# Fitting a nanobody to the charged and nonpolar surface of MazF

The site on the mRNA interferase MazF poses a mixed chemical problem. Arginines and acidic side chains lie among nonpolar patches and exposed backbone, so a binder must cover greasy surface while finding partners for the polar groups it takes out of water. Every structure and binding effect described here is a computational prediction, not a measurement.

Target sequence: MRRGQVWRIPTVGRERTVLVVGADEVTALYGQALCVVVHEPGAFPESLVTVPLTEPVQGVVGVPDVAGFRQARFDHGKLLGRVDTDTMERVEIALRAILEL

Starting nanobody: EVQLVESGGGLVQAGGSLRLSCAASGSTVSGKSVGWYRQAPGKQRVVVASIYFLNFIVYSNSVKGRFTISRDNAKNTVYLQMNSLKPEDTAVYYCWLQVSGDDEYWGQGTQVTVSS

Computed backbone of the complex, before any changes:
């Protein structure tokens, strides 16, 4: 798995759809991928920290819904595709905003 | 062992209010992502309101302006104040606690029924 990819991954009790935002080198070093969770379309109102997706799936990312997932979860997951460059930039802006970077 | 126990559900008329409580044990709610999800019959469990890391609060479109999530760290309890209730809010409401992406916990659920 790589930064910018959207995956459907198995977790205990449910399947999660996630966008990988962690740096690939850090993910490899620690065995943990930092991801933002993708929710169903229209789940959140528009804001500086909520980003709609149209590709590779329809959904919305609430950027404060960020968590680490073990890399091994992706071994049994499904790669759905990559977000486009404009969408990834909006997610990055939101991440910088909530971290005051 | 992490346990989440919801209370405060019930039957209420449209326009009414309810307050849900979620008592946590086996883990603190402080510093963790916590929230409320709901599941209507025949539908998927969906997020209603959450407090994420750094205390960012996010509400779903369907409840923004009507529901308020809060947490009391001293009592290790999460609340959902539900005002201006609508029949569409009828669901089982689940408390949610996330320690990491891999480690999340759910309560058993509490039924909320809103009659017209």
């Amino acid at each position: 798995m790589r930064r910018g990819q959207v995956w459907r991954i198995p977790t205990v009790g449910r399947e999660r759809t996630v966008l990988v935002v962690g740096a690939d080198e850090v993910t490899a070093l620690y065995g943990q991928a930092l991801c933002v969770v993708v929710h169903e379309p229209g789940a959140f109102p528009e804001s500086l920290v909520t980003v709609p997706l149209t590709e590779p799936v329809q959904g919305v990312v609430g950027v404060p819904d960020v968590a680490g997932f073990r890399q091994a979860r992706f071994d049994h997951g499904k790669l759905l595709g990559r977000v486009d460059t404009d969408t990834m930039e909006r997610v990055e802006i939101a991440l910088r905003a909530i971290l005051e970077l | 062992e992490v346990q989440l126990v919801e209370s405060g559900g019930g039957l209420v008329q449209a326009g009414g209010s309810l307050r849900l409580s979620c008592a946590a044990s086996g883990s603190t709610v402080s510093g963790k992502s916590v929230g409320w999800y709901r599941q209507a019959p025949g539908k998927q469990r969906v997020v209603v309101a959450s407090i994420y890391f750094l205390n960012f609060i996010v509400y779903s479109n369907s409840v923004k302006g009507r529901f308020t999530i809060s947490r009391d760290n001293a009592k290790n309890t999460v609340y959902l104040q539900m005002n201006s209730l609508k029949p569409e809010d009828t669901a089982v409401y689940y408390c949610w606690l996330q320690v990491s992406g891999d480690d999340e916990y759910w309560g058993q659920g509490t039924q909320v029924t809103v009659s017209s």

Numbering runs sequentially along each chain, without an antibody numbering scheme. At the start, the binder's CDR2 and nearby framework cover the target's F44, P64, V66, I98 and L99, while CDR3 meets the target's R14, R16, R70 and R73. All substitutions are in the binder. Each trial is made on the current lead, initially the starting nanobody, and compared with it.

## Trial 1: positions 54 and 101

The thing to know about L54→K + G101→P is that it greatly weakens the predicted interaction. No reliable pose emerges, and the starting design stays the lead. In CDR2, L54 only grazes the target's I98 and L99, a nonpolar setting for lysine. In CDR3, G101 makes a backbone hydrogen bond with the target's G68. Proline lacks an amide hydrogen and restricts the loop, so it may disrupt that pairing, though either substitution could be responsible.

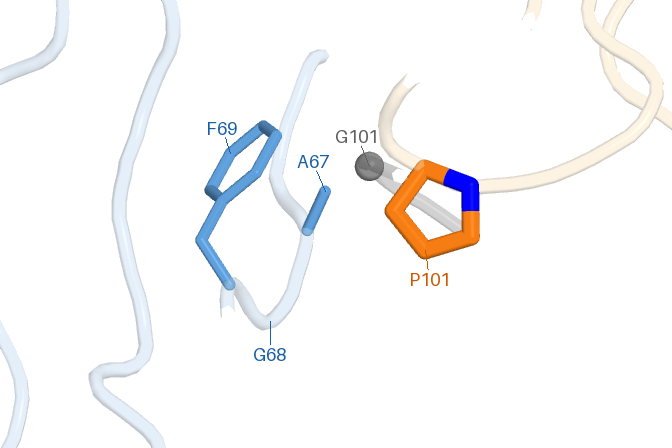
G101→P near the target's A67, G68 and F69, with the old side chain gray, the new one orange and target residues blue. Each close-up shows one of several predicted models, with close polar atoms joined by dashes; a bond that most other predictions lack is treated as absent in the text.

## Trial 2: positions 52 and 54

The binder with Y52→L + L54→V is predicted to underperform the current lead and is set aside. Leucine at CDR2 position 52 still rests on the target's P64 and D65, as tyrosine does, while V54 loses the light contact with the target's I98 and L99. Both side chains shrink, so the loss may reflect poorer coverage of the surface.

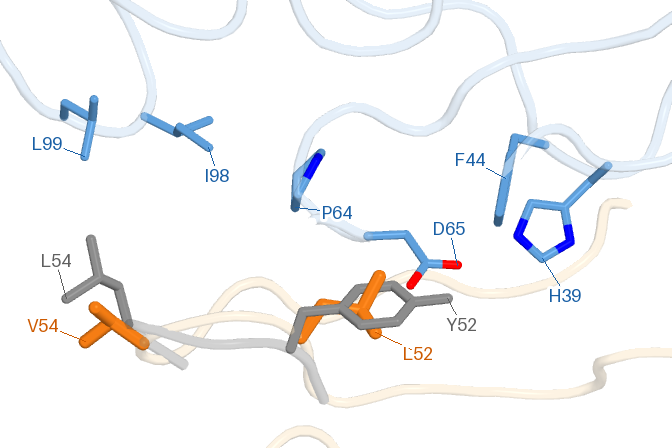
Y52→L + L54→V with the target's P64, D65, I98 and L99.

## Trial 3: positions 52 and 58

Predicted affinity following Y52→G + V58→R turns out lower, so the lead stands. In CDR2, R58 keeps valine's contact with the target's F44 and adds a salt bridge to the target's D65. Glycine, however, gives up the packing of Y52 against the target's P64 and D65. An ion pair carries a desolvation cost and may not repay the loss of a ring.

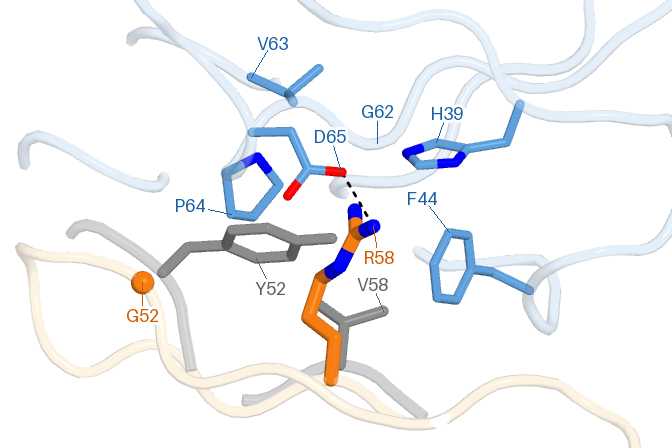
Y52→G + V58→R with the target's F44, P64 and D65.

## Trial 4: positions 58 and 98

V58→F + Q98→W sharply weakens the modelled interaction and is dropped. F58 lies on the target's G42 and A43 instead of F44. In CDR3, tryptophan trades glutamine's hydrogen bond to the target's R16 for packing on R16, V37 and D65.

The pose shifts. The binder's Y37 gains the target's R14, but the binder's V47 leaves the target's F44, and Y52 moves from the target's P64 and D65 to H39. The added bulk probably cannot fit the original arrangement.

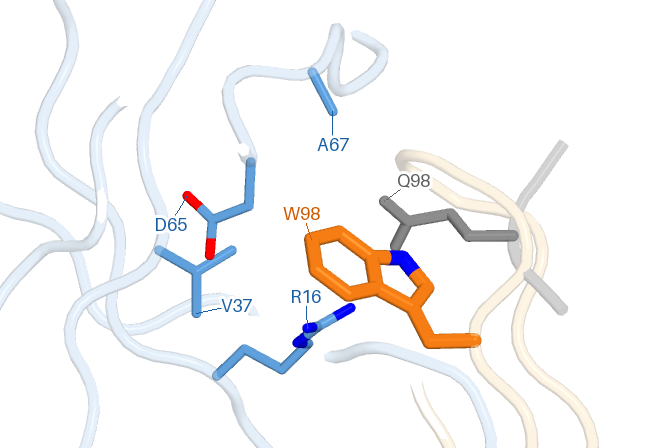
Q98→W with the target's R16, V37, D65 and A67.

## Trial 5: positions 53 and 56

The binder with F53→L + F56→Y roughly matches the current lead in predicted binding and does not replace it. In CDR2, F53 packs on the target's V66, I98 and L99, whereas leucine only brushes P64, V66 and I98. Y56 keeps phenylalanine's contacts with the target's P64 and I98, and the binder's N61 stops packing on the target's F44. The contacts do not explain why these losses cost so little.

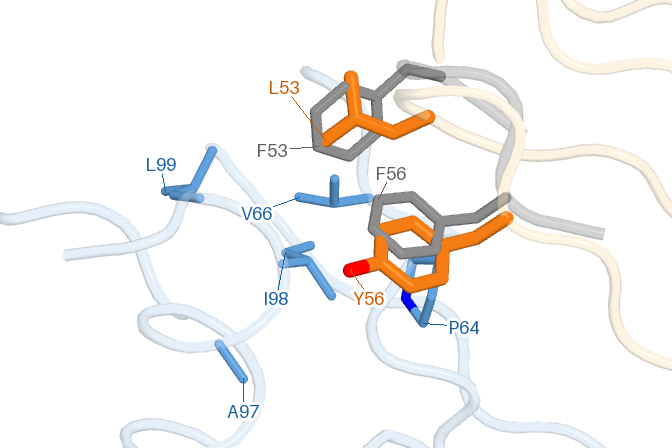
F53→L + F56→Y with the target's P64, V66, I98 and L99.

## Trial 6: positions 52 and 101

Computed affinity following Y52→F + G101→P turns out far lower, with no dependable pose, and the lead is unchanged. Phenylalanine keeps the ring that covers the target's P64 and D65, removing only a hydroxyl. Proline, shared with trial 1, is the likelier culprit at the backbone pairing with the target's G68, but it is never tested alone.

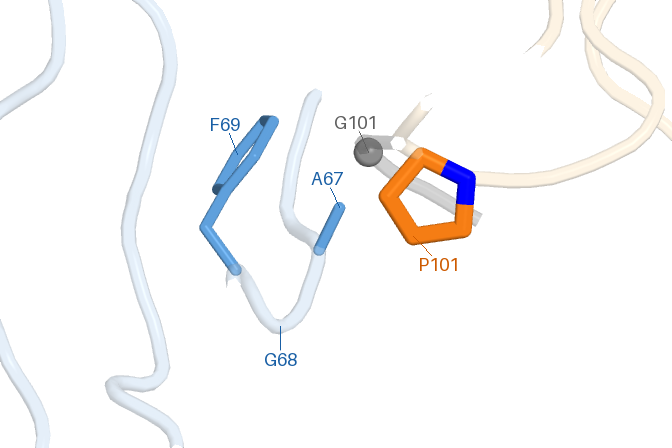
G101→P beside the target's A67, G68 and F69.

## Trial 7: positions 53 and 101

The thing to know about F53→I + G101→R is that it severely weakens predicted binding, leaving no credible pose to carry forward. Isoleucine replaces the ring lying on the target's V66, I98 and L99. Arginine brings positive charge beside the target's G68, close to the basic R70, where repulsion is plausible. The effects cannot be separated.

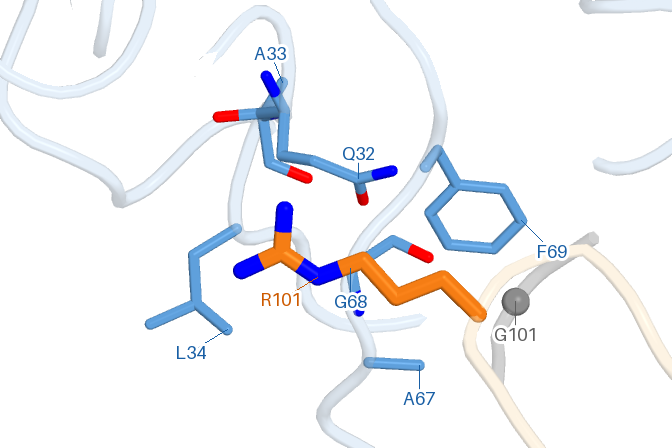
G101→R, overlaid on the lead's pose, with the target's Q32, A67, G68 and F69.

## Trial 8: positions 52 and 54

The binder with Y52→R + L54→Y falls far below the current lead in predicted binding and is discarded. Arginine could in principle pair with the target's D65, but it sacrifices the ring on the target's P64. Tyrosine adds bulk beside the target's I98 and L99. With no trustworthy pose, both explanations remain conjecture.

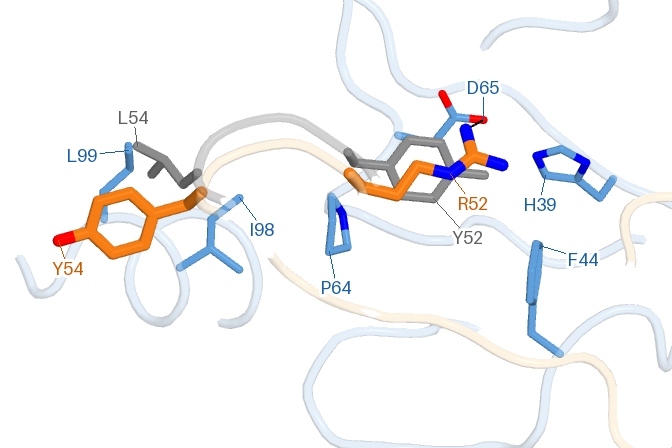
Y52→R + L54→Y with the target's P64, D65, I98 and L99.

## Trial 9: positions 56 and 100

Predicted affinity following F56→N + S100→T turns out higher, and this design becomes the current lead. N56 still packs on the target's P64 and I98, so that contact needs no ring. In CDR3, T100 skims the target's A67 and G68 just as serine does. The binder's L54 now settles against the target's I98, perhaps because its smaller neighbour leaves room, although neither substitution can take sole credit.

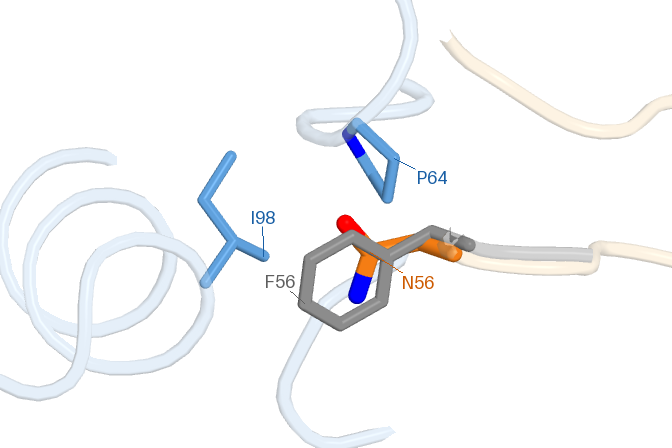
F56→N with the target's P64 and I98.

## Trial 10: positions 58 and 59

V58→I + Y59→S strengthens the modelled interaction, and both substitutions are kept. In the lead, V58 touches the target's F44 and P64. Isoleucine holds these and also reaches the target's G62, suggesting that its extra carbon fills spare room. In CDR2, S59 stays marginally in contact with the target's F44 and P45 but loses tyrosine's glancing contact with A43. The binder's framework K64 also comes to rest on the target's P45.

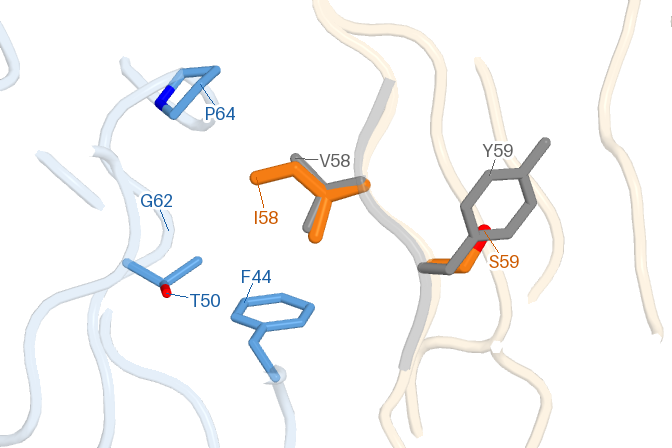
V58→I + Y59→S with the target's F44, G62 and P64.

## Trial 11: positions 52 and 102

The binder with Y52→L + D102→F is expected to underperform the current lead by a wide margin, has no reliable pose, and is not kept. In CDR3, D102 forms salt bridges with the target's R70 and R73, hydrogen-bonds to the R70 backbone and packs on the target's F69. Phenylalanine cannot supply those polar interactions. Since L52 still allows a pose in trial 2, suspicion falls mainly on the lost aspartate.

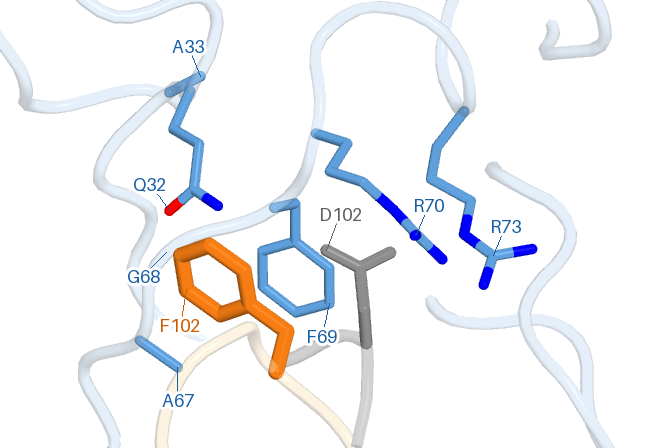
D102→F, overlaid on the lead's pose, with the target's F69, R70 and R73.

## Trial 12: positions 102 and 104

Computed affinity following D102→W + E104→Y turns out much lower, and the lead stands. These CDR3 acids form salt bridges with the target's arginines, D102 with R70 and R73, and E104 with R14 and R16. Aromatic rings can stack on arginine, but no convincing pose appears here, probably because charge complementarity is lost.

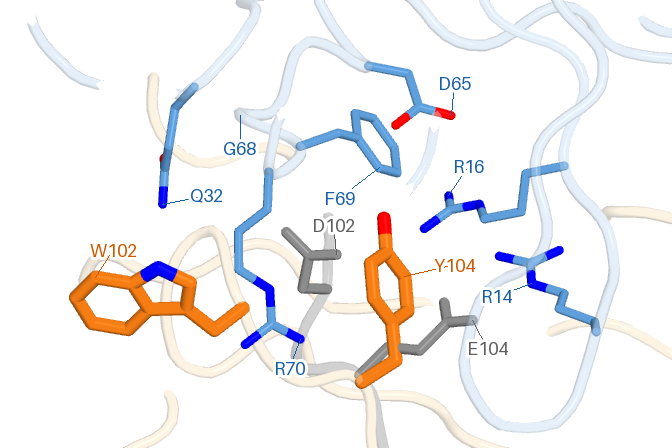
D102→W + E104→Y, overlaid on the lead's pose, with the target's R14, R16 and R70.

## Trial 13: positions 101 and 102

The thing to know about G101→V + D102→Y is that it drastically weakens the predicted interaction, so it is dropped. In the current lead, the G101 backbone bonds with the target's R16 as well as G68. Branched valine may strain that geometry, while tyrosine removes the charge facing the target's R70 and R73. As in the other trials replacing D102, no dependable pose results.

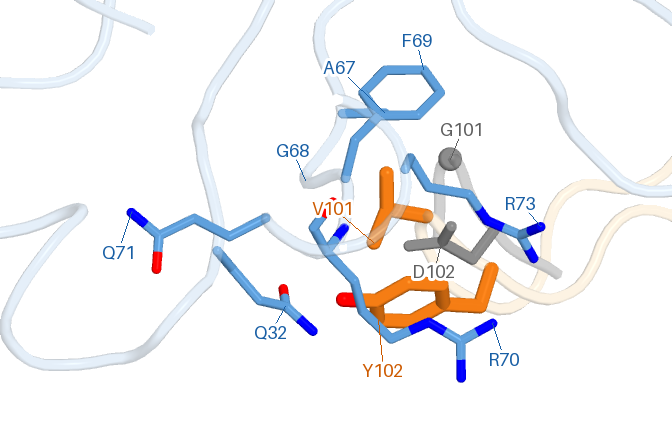
G101→V + D102→Y, overlaid on the lead's pose, with the target's G68, R70 and R73.

## Trial 14: positions 33 and 58

The binder with S33→A + I58→V trails the current lead badly in predicted binding and is set aside. Position 33, in CDR1, makes no lasting target contact with either side chain. V58 retains the target's F44 but loses G62 and P64, and the binder's K64 leaves the target's P45. This supports isoleucine, yet earlier leads manage with valine, so the contacts do not fully explain so large a drop.

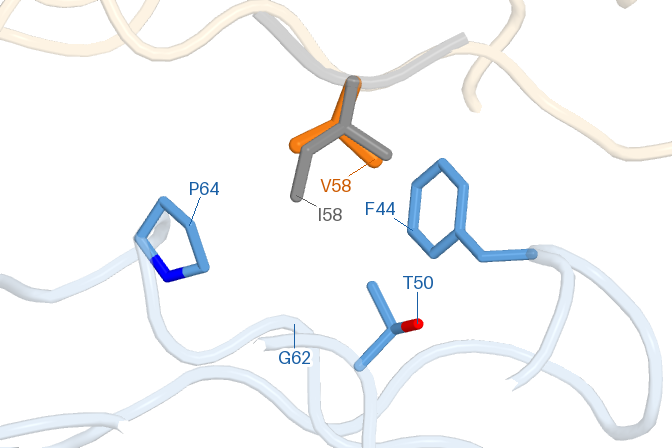
I58→V with the target's F44, G62 and P64.

## Trial 15: positions 52 and 101

Predicted affinity following Y52→A + G101→N turns out far lower, with no credible pose, and the lead is retained. Alanine removes the ring covering the target's P64 and D65. Asparagine may disturb the backbone bonds to the target's R16 and G68, but its role cannot be separated from the lost packing.

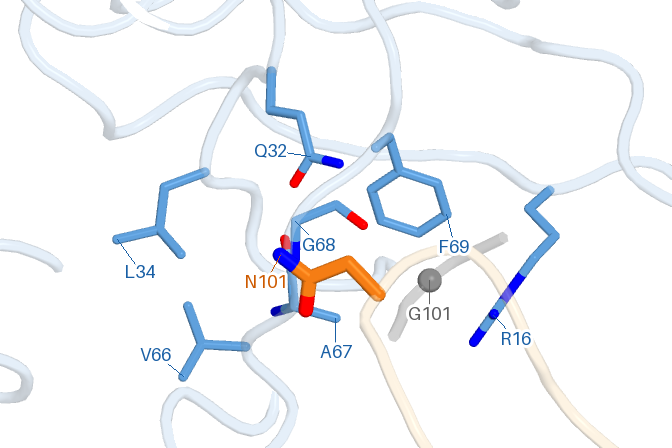
G101→N, overlaid on the lead's pose, with the target's R16, Q32 and G68.

## Trial 16: positions 98 and 101

Q98→R + G101→F strengthens the predicted interaction and gives a new lead. R98 exchanges glutamine's hydrogen bond to the target's R16 for a salt bridge with the target's D65 and packing on A67, despite the like charge of R16 nearby. F101 gives up glycine's backbone bonds and packs on the target's Q32 and R70.

Other binder residues take over those partners: the D102 backbone pairs with the target's G68, and Y37 hydrogen-bonds to the target's R16. The binder's R45 backbone also bonds to the target's R14, while E104 loses its bridge to R14 and I58 loses the target's G62. Glycine is therefore dispensable in this setting, perhaps because the contacts reorganize, though neither substitution is isolated.

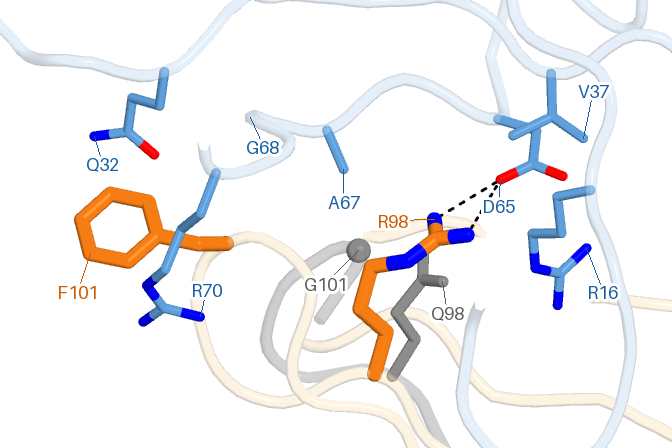
Q98→R + G101→F with the target's R16, Q32, D65, A67 and R70.

## The resulting design

The best design overall comes from trial 16 and carries F56→N + V58→I + Y59→S + Q98→R + S100→T + G101→F. Its interface is modelled with confidence, and it is predicted to bind far better than the starting nanobody.

Final sequence: EVQLVESGGGLVQAGGSLRLSCAASGSTVSGKSVGWYRQAPGKQRVVVASIYFLNNIISSNSVKGRFTISRDNAKNTVYLQMNSLKPEDTAVYYCWLRVTFDDEYWGQGTQVTVSS

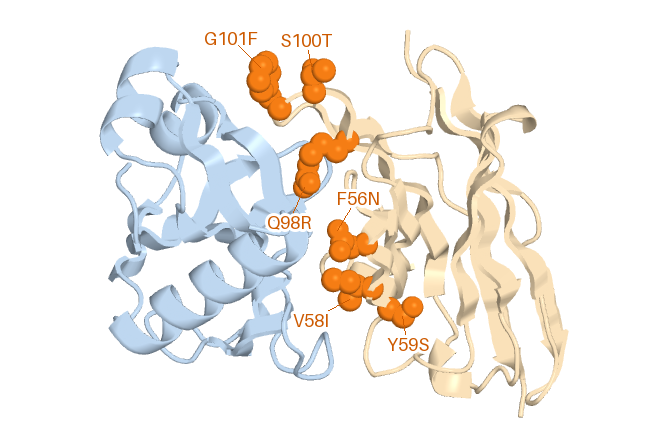
The whole final complex, with the target pale blue, the binder pale orange and side chains that differ from the start as orange spheres.

## What MazF asks of a binder

The predictions favor acids facing the target's arginines: binder D102 against R70 and R73, supported by D103 against R70 and E104 against R16. They also favor R98, reaching the target's D65, together with F101 lying on the target's Q32 and R70.

On the nonpolar surface, they favor well-fitted side chains: binder Y52 on the target's P64 and D65, I58 on F44 and P64, and F53 and L54 on V66 and I98. Position 56 can be small and polar. The framework contributes too, with binder V47 covering the target's H39 and F44, and N61 bonding to the backbone of the target's G42 to F44.

The predictions argue against aromatics in place of the CDR3 acids, proline at 101, and large rings at 58 and 98 together. Every design that replaces Y52 also scores lower. Because all substitutions come in pairs, these preferences are firmer for the combinations tried than for any single residue.